Client: My target is a bacterial Uma2 family endonuclease: MVAPTQQQVYSPEQYSPEQYSPEQYSPEEYLALEETATEKSEFWGGERIPMTGGRSATHNEIAGNVYTLLKLALRQQPYKVFIGDVRLWIPDCQLFTYPDVMAIAGEPGFYEGRSDTVMNPCLIVEVLSKSTRNYDQGDKFDGYRTMPEFQDYVLVDQYQMQVKHFAKTDDGNWLLKEYGDKSQRLTLASVMFGLSLAEIYEDITF

My starting nanobody, numbered sequentially along the chain, is: DVQLVESGGGLVQPGGSLRLSCAASESISSINSMAWYRQGPGEQRELVAVISNSGRAAYADSVKGRFTISRDNAKNMVYLLMSNLRPEDTAVYYCNRIGGTPWGQGTQVTVSS

The two are predicted to dock like this:
Amino acid sequence: MVAPTQQQVYSPEQYSPEQYSPEQYSPEEYLALEETATEKSEFWGGERIPMTGGRSATHNEIAGNVYTLLKLALRQQPYKVFIGDVRLWIPDCQLFTYPDVMAIAGEPGFYEGRSDTVMNPCLIVEVLSKSTRNYDQGDKFDGYRTMPEFQDYVLVDQYQMQVKHFAKTDDGNWLLKEYGDKSQRLTLASVMFGLSLAEIYEDITF
Amino acid sequence: DVQLVESGGGLVQPGGSLRLSCAASESISSINSMAWYRQGPGEQRELVAVISNSGRAAYADSVKGRFTISRDNAKNMVYLLMSNLRPEDTAVYYCNRIGGTPWGQGTQVTVSS
């Protein structure tokens, strides 16, 4: 005769309210989780935010065009240019993120002696997707503006030929210029280099 | 932010030389990159030279080979040695850190025969 035994098995998605509470992480806990993660996450004030959704081939090509042009133009100059997987830490808003392209004037300032996380870009380029468009122009840009060396923000649309350039003005405000034609060039304030829309969108069809 | 005072500008003939100075109100030894900019009449301010804290420098193509940027962290000074000056170098010259505000008054350089 076997005594009755009751086992309770929790369904993964059958969930008490505590399963919907956001977890809070330290920066160090976030970084440890990122080392083994199969997908990148942002960190915003203790919260991990998955960067779900695929990067299109068009997004990749545009980011690559911009990176290549900047890297070649700034070769052997006191700048570093990064693409994709280099992390950015912004202490004033407690943000870890991964900009598409970054340039740093002078030496990279590394977070806590790490080799993969920088703090001091002067130029950021983001290639817009439908899911990130408002975020890149809103809360993320607010965070970026807290960085003392940040001077140029370039937003490149992947669905049409359109570029927005935010440049820091003399009084610490930000001026928006918009570009929509392949004959146009934007002049960057933080680096001695300018980009034509033809170069940004090289080999891109809409 | 760091207050900056530019000096050393003046009227010079083509082919001449000038040395611009920039005195910073605070220590620049922790500032990664210092730079010189210039602004011609009716033009936007443009970056012409940059120097990192390690002493590596870069120059706009229009001034490469003629201008030399340097910094003296002990004295909180940044310099621009300008040689073989041309009329198109006529501008107000400013120094700043990359991304910095506010700007100083600048120093006028005028190159005319």

Consultant: All the structures and binding changes here are computed from modelled interfaces, not measured.

Client: How would Asn32Tyr+Ile98Leu change the interaction with the target?

Consultant: It is predicted to weaken it greatly. In the binder's CDR1, Asn32 hydrogen-bonds to the backbone of target Ala105 and Glu107, while CDR3's Ile98 rests against that same alanine. The mutant has no reliable placement, and either replacement could be responsible.

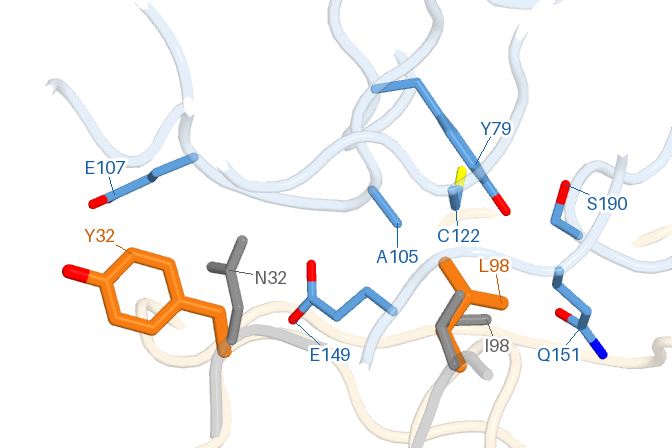
Asn32Tyr+Ile98Leu overlaid on the baseline pose near target Ala105 and Glu107, with old side chains gray, new ones orange and target residues blue. Only one of the repeated predictions is pictured each time, with dashes for its possible hydrogen bonds; only those that persist from model to model count as bonds in the text.

Client: Would Arg56Ser be considered an affinity-maturing change?

Consultant: Yes, predicted affinity rises sharply. Arg56 in CDR2 lies against target Pro78, which serine only grazes. Less contact doesn't explain a gain, but a long, charged side chain may be awkward beside that nonpolar ring. This becomes the baseline.

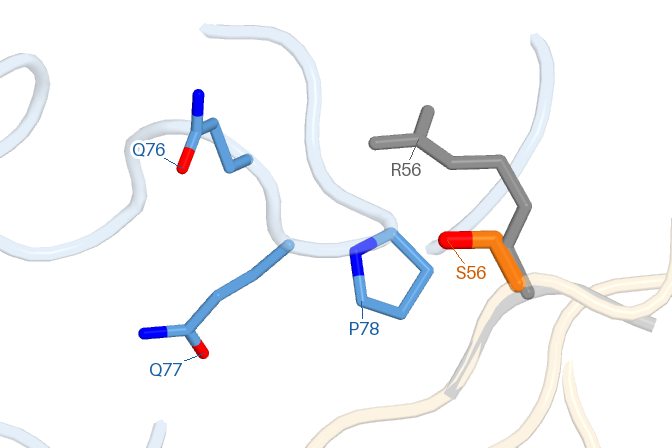
Arg56Ser near target Gln76, Gln77 and Pro78.

Client: Does the Ser52Ala+Ser56Arg variant enhance binding to the target?

Consultant: No, it greatly reduces predicted binding, and the docking becomes uncertain. Alanine lacks the hydroxyl with which CDR2's Ser52 hydrogen-bonds to target Glu107. The unfavorable Arg56 also returns, so the cost of losing that bond is unclear.

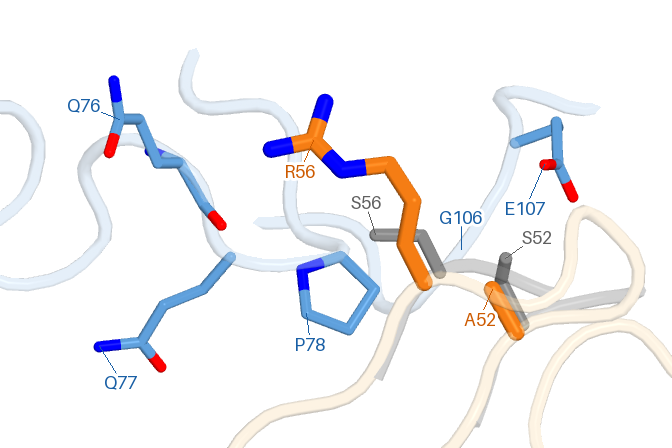
Ser52Ala+Ser56Arg near target Pro78 and Glu107.

Client: Can I order Ser52Met+Gly99Leu without worrying about losing binding?

Consultant: No, expect a steep drop, with no dependable pose. Methionine cannot reproduce Ser52's bond to target Glu107. Leucine adds bulk in CDR3, where Gly99 uses its backbone to hydrogen-bond to target Gln151 and Lys168.

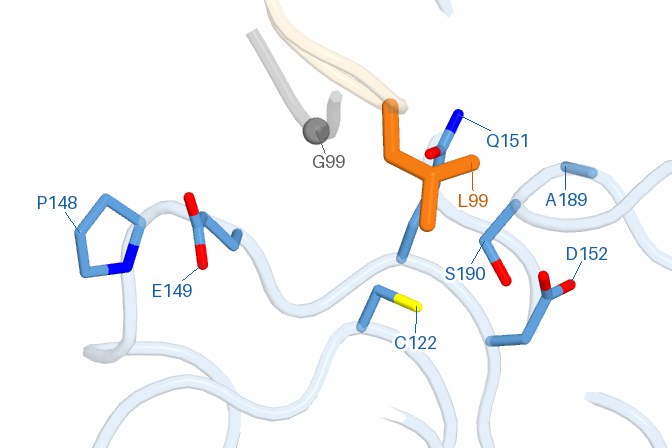
Gly99Leu overlaid on the baseline pose near target Glu149 and Gln151.

Client: How would Ser52Lys+Asn53Thr change the interaction?

Consultant: It should weaken it substantially in the model, which finds no convincing arrangement. Binder Ser52 bonds to target Glu107, and Asn53 just brushes it. Lysine could complement the glutamate's charge, but may be too long here; the threonine's share is unknown.

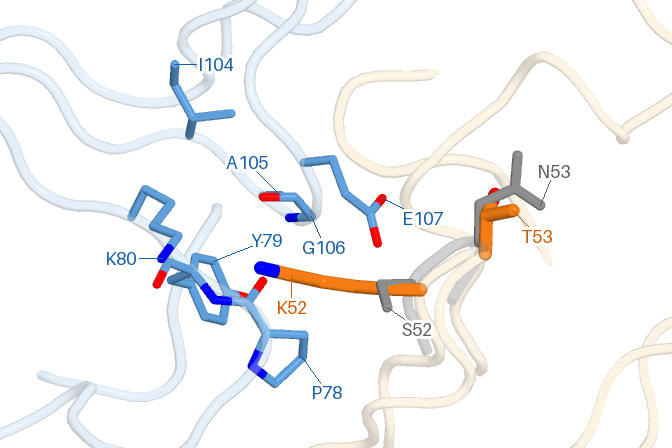
Ser52Lys+Asn53Thr overlaid on the baseline pose near target Gly106 and Glu107.

Client: Would Ser52Trp+Tyr59Arg count as affinity maturation?

Consultant: No, predicted affinity erodes badly, leaving the pose unresolved. A large ring replaces the hydroxyl bonded to target Glu107, and CDR2 loses Tyr59, which skims target Met192. Every Ser52 replacement so far accompanies a loss, suggesting this pose suits serine, though none is made alone.

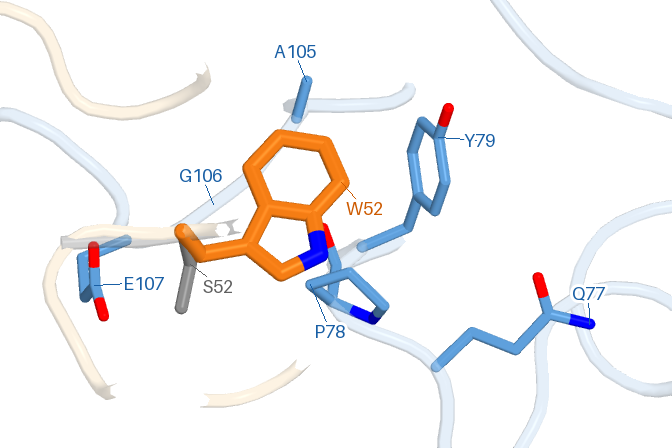
Ser52Trp overlaid on the baseline pose near target Pro78, Tyr79 and Glu107.

Client: Does Asn32Tyr+Ser33Gln enhance binding?

Consultant: Yes, it enhances predicted binding, and the pose shifts. Binder Asn32 and Ser33 originally bond to the target backbone across Ala105 to Glu107. Now the longer Gln33 bonds to the backbone of Ala105 and Glu107, while Tyr32 reaches further along the target loop, bonding to Pro108's backbone and lying against Gly109.

In the binder's framework, Gln44 gains a bond to target Leu188's backbone, Glu46 meets target Met192, and Leu47 trades Met192 for target Pro78. Binder Val50 and Ala58 leave target Tyr79 and Gln77, respectively. Tyr32 fares badly in its earlier pairing, so it may depend on Gln33 taking over the old bonds. Both replacements join the baseline.

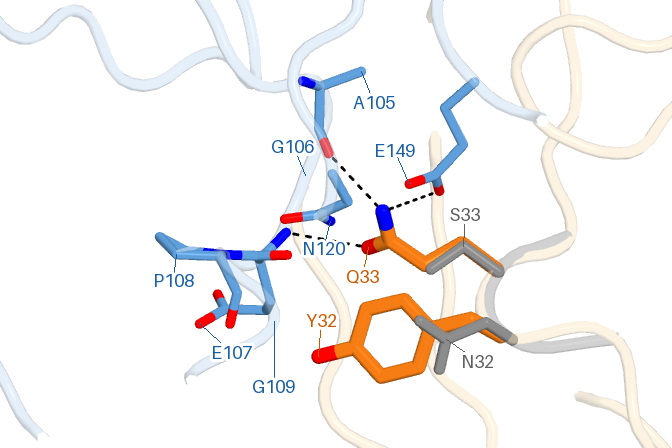
Asn32Tyr+Ser33Gln near target Ala105 through Gly109, with the old binder overlaid on the new pose.

Client: Can I order Ala57Val without risking binding?

Consultant: No, predicted binding falls heavily. Ala57 in CDR2 only grazes target Glu107; with valine, the binder sits differently and this position makes no lasting contact. So faint a contact hardly explains the loss, though valine's branching might disturb the binder's loop.

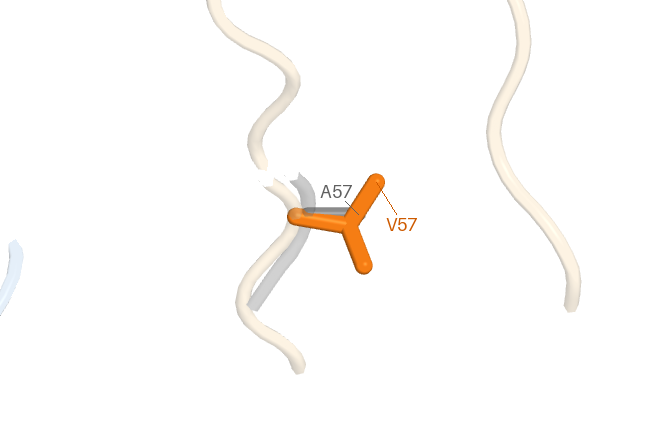
Ala57Val with the old binder overlaid on the new pose and no target residue close enough to draw.

Client: How would Tyr32Asn+Ala58Ser change the interaction?

Consultant: The prediction is a much weaker interaction. Ser58 in CDR2 settles against target Pro78, which alanine only brushes, but Asn32 keeps none of tyrosine's hold on target Pro108 and Gly109. Binder Gln44 and Glu46 also lose their contacts. The shorter reach at position 32 is a plausible cause.

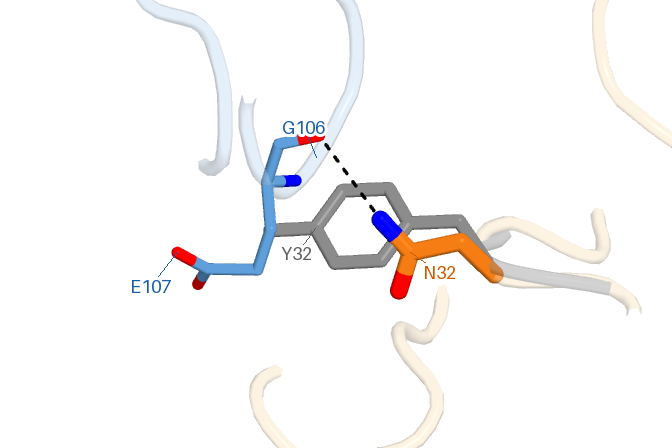
Tyr32Asn near target Gly106 and Glu107, with the old binder overlaid on the new pose.

Client: Would Ser56Pro+Ile98Glu be an affinity-maturing change?

Consultant: No, computed affinity drops sharply, and no trustworthy pose emerges. Binder Ser56 now just skims target Glu107, but proline could strain CDR2. Binder Ile98 nestles against target Ala105 and Glu149, where glutamate would swap nonpolar contact for possible charge repulsion.

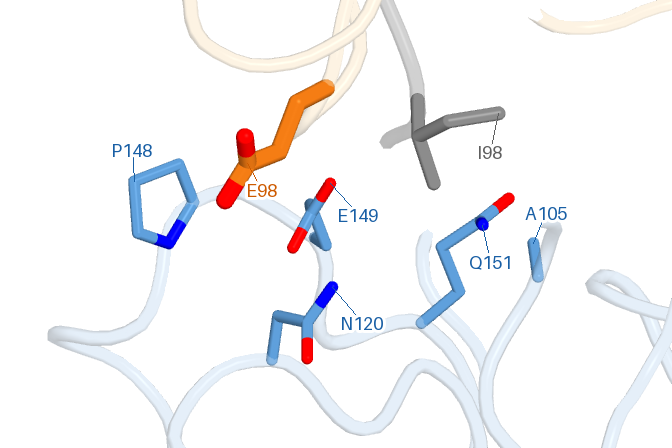
Ile98Glu overlaid on the baseline pose near target Ala105 and Glu149.

Client: Does Tyr59Ile+Arg97Leu enhance binding?

Consultant: No, modelled binding is far weaker and the placement uncertain. Binder Tyr59 has only glancing contact with target Pro78, as does CDR3's Arg97 with target Pro148. Those contacts don't explain the loss; either residue might help shape the binder itself.

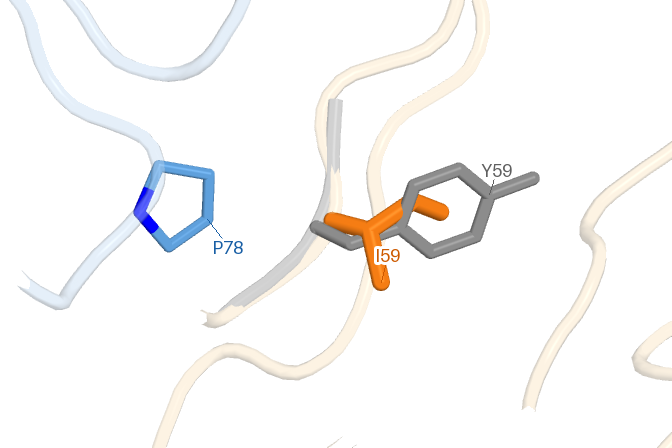
Tyr59Ile overlaid on the baseline pose near target Pro78.

Client: Can I order Arg97Gln+Gly99Glu without losing binding?

Consultant: No, a large loss is predicted, without a settled pose. In the baseline, binder Arg97 grazes target Pro148 and Gly99's backbone bonds to target Lys168. The replacements remove a positive charge and add a negative one near target Glu149, which may be unfavorable.

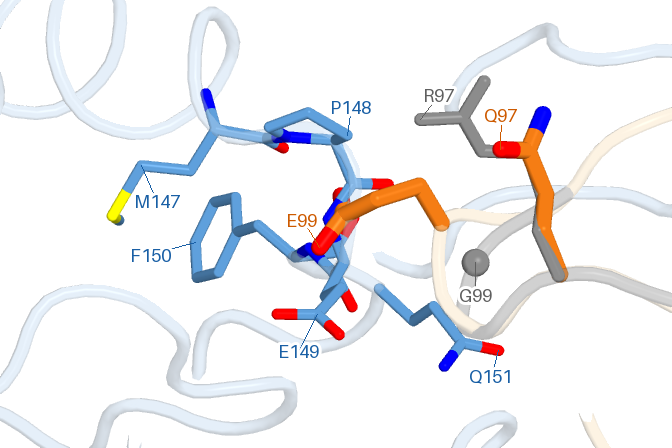
Arg97Gln+Gly99Glu overlaid on the baseline pose near target Pro148, Glu149 and Gln151.

Client: How would Gly99Leu alone change the interaction?

Consultant: It is predicted to weaken it considerably. Leucine touches target Ala105, Cys122, Gln151 and Ser190, and its backbone bonds to Gln151 instead of Lys168. But the pose shifts: binder Arg45 loses its salt bridge to target Asp170, and Gln44 and Glu46 lose their contacts too. Making room for a side chain here seems to cost the framework its grip.

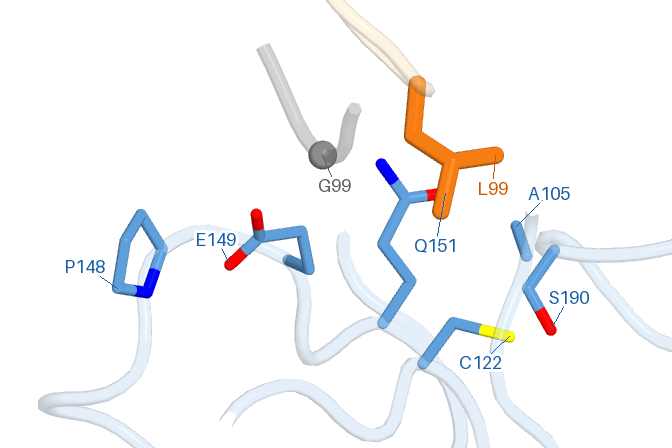
Gly99Leu near target Ala105, Cys122, Gln151 and Ser190.

Client: Would Tyr32Pro+Arg97Ser mature affinity?

Consultant: No, predicted affinity erodes severely. The binder adopts another pose, with Pro32 against target Glu61 instead of Pro108 and Gly109. Proline cannot supply tyrosine's hydrogen bond, and Ser97 loses even arginine's light contact with target Pro148. Either could contribute.

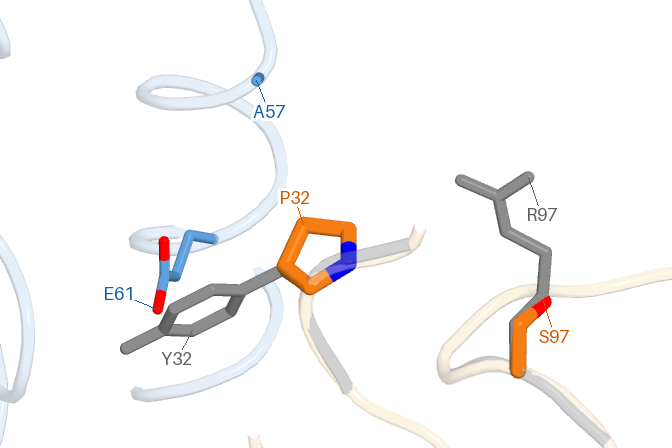
Tyr32Pro+Arg97Ser near target Ala57 and Glu61, with the old binder overlaid on the new pose.

Client: Does Ser54Asp+Ala58Ser enhance binding?

Consultant: Yes, predicted binding improves. Binder Ala58 only brushes target Pro78, Gly106 and Glu107, whereas serine adds a hydrogen bond to Glu107 with little extra bulk. Position 54, also in CDR2, makes no stable contact before or after. The new bond is a likely explanation, though Ser58 is never isolated and accompanies a loss when Tyr32 is removed. Both replacements enter the baseline.

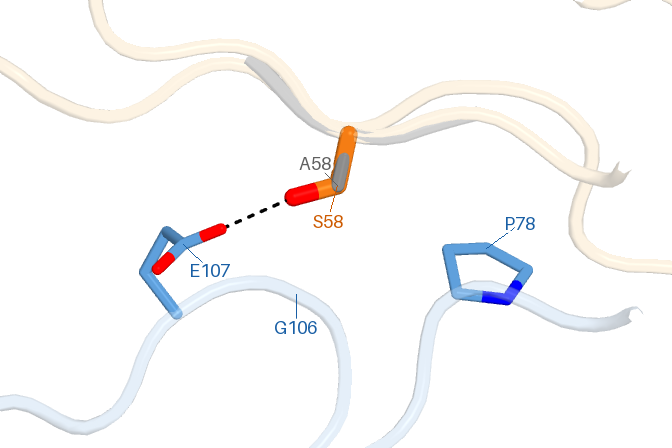
Ala58Ser near target Pro78, Gly106 and Glu107.

Client: Can I order Tyr59Phe+Ile98Leu without worrying about binding?

Consultant: No, expect it to drop a long way. Binder Phe59 skims target Pro78 just as tyrosine does. Leu98 stays against target Ala105, giving up Glu149 and gaining a backbone bond to Gln151. The pose shifts, bringing binder Tyr37 onto target Met192 and moving Tyr32 from target Pro108 and Gly109 to Glu149. Binder Gln33 loses its bond to target Glu107's backbone. Both Leu98 mutants fare badly, hinting that isoleucine's shape matters.

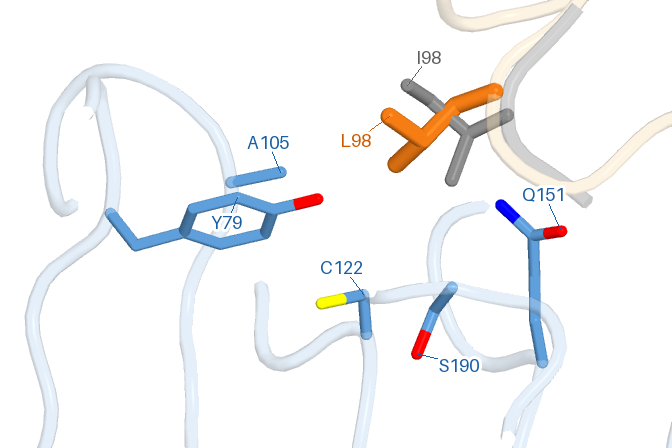
Ile98Leu near target Ala105, Cys122 and Gln151, with the old binder overlaid on the new pose.

Client: How would Gln33Phe+Thr101Ser change the interaction?

Consultant: It would weaken predicted binding greatly, leaving no credible pose. Phenylalanine cannot make binder Gln33's hydrogen bonds to the backbone of target Ala105 and Glu107. Serine removes a methyl from CDR3's Thr101, which rests against target Asp170 and Gly172. The two effects can't be separated.

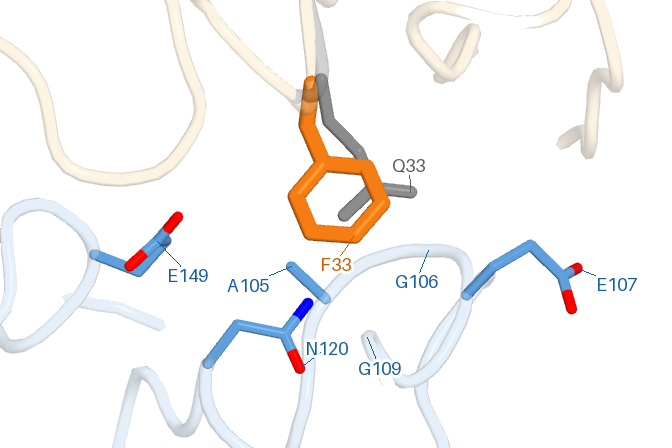
Gln33Phe overlaid on the baseline pose near target Ala105, Gly106 and Glu107.

Client: Which design is best overall?

Consultant: The one carrying Asn32Tyr+Ser33Gln+Ser54Asp+Arg56Ser+Ala58Ser. It is predicted to bind far better than the start, with a confidently modelled interface.

Its sequence is: DVQLVESGGGLVQPGGSLRLSCAASESISSIYQMAWYRQGPGEQRELVAVISNDGSASYADSVKGRFTISRDNAKNMVYLLMSNLRPEDTAVYYCNRIGGTPWGQGTQVTVSS

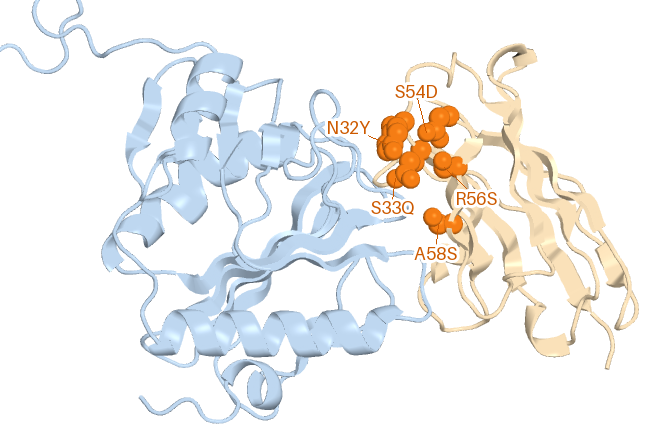
The final complex, with the target pale blue, the binder pale orange and side chains that differ from the start as orange spheres.

Client: What does this target want from a binder?

Consultant: The predictions favor hydrogen bonds along the target's Ala105 to Gly109 stretch, from a long aromatic Tyr32, a polar Gln33 and a small hydroxyl-bearing Ser58. Beside target Pro78, they favor nonpolar contact from binder Leu47 and Val50, with serine rather than arginine at position 56.

In CDR3, they favor the branched Ile98 against target Ala105 and Glu149, and the compact Gly99 bonding through its backbone to target Lys168. The framework contributes too: binder Arg45 and Trp103 join CDR3's Thr101 at target Asp170, while binder Gln44 and Glu46 hold the area around target Met192.

The clearest replacements to avoid are valine at binder position 57, leucine at 99 and a return to arginine at 56. Paired replacements also argue, less directly, for keeping Ser52, Tyr59 and Arg97, and against acidic side chains at 98 or 99. New local contacts are not favored when they come at the expense of the CDR1 or framework grip.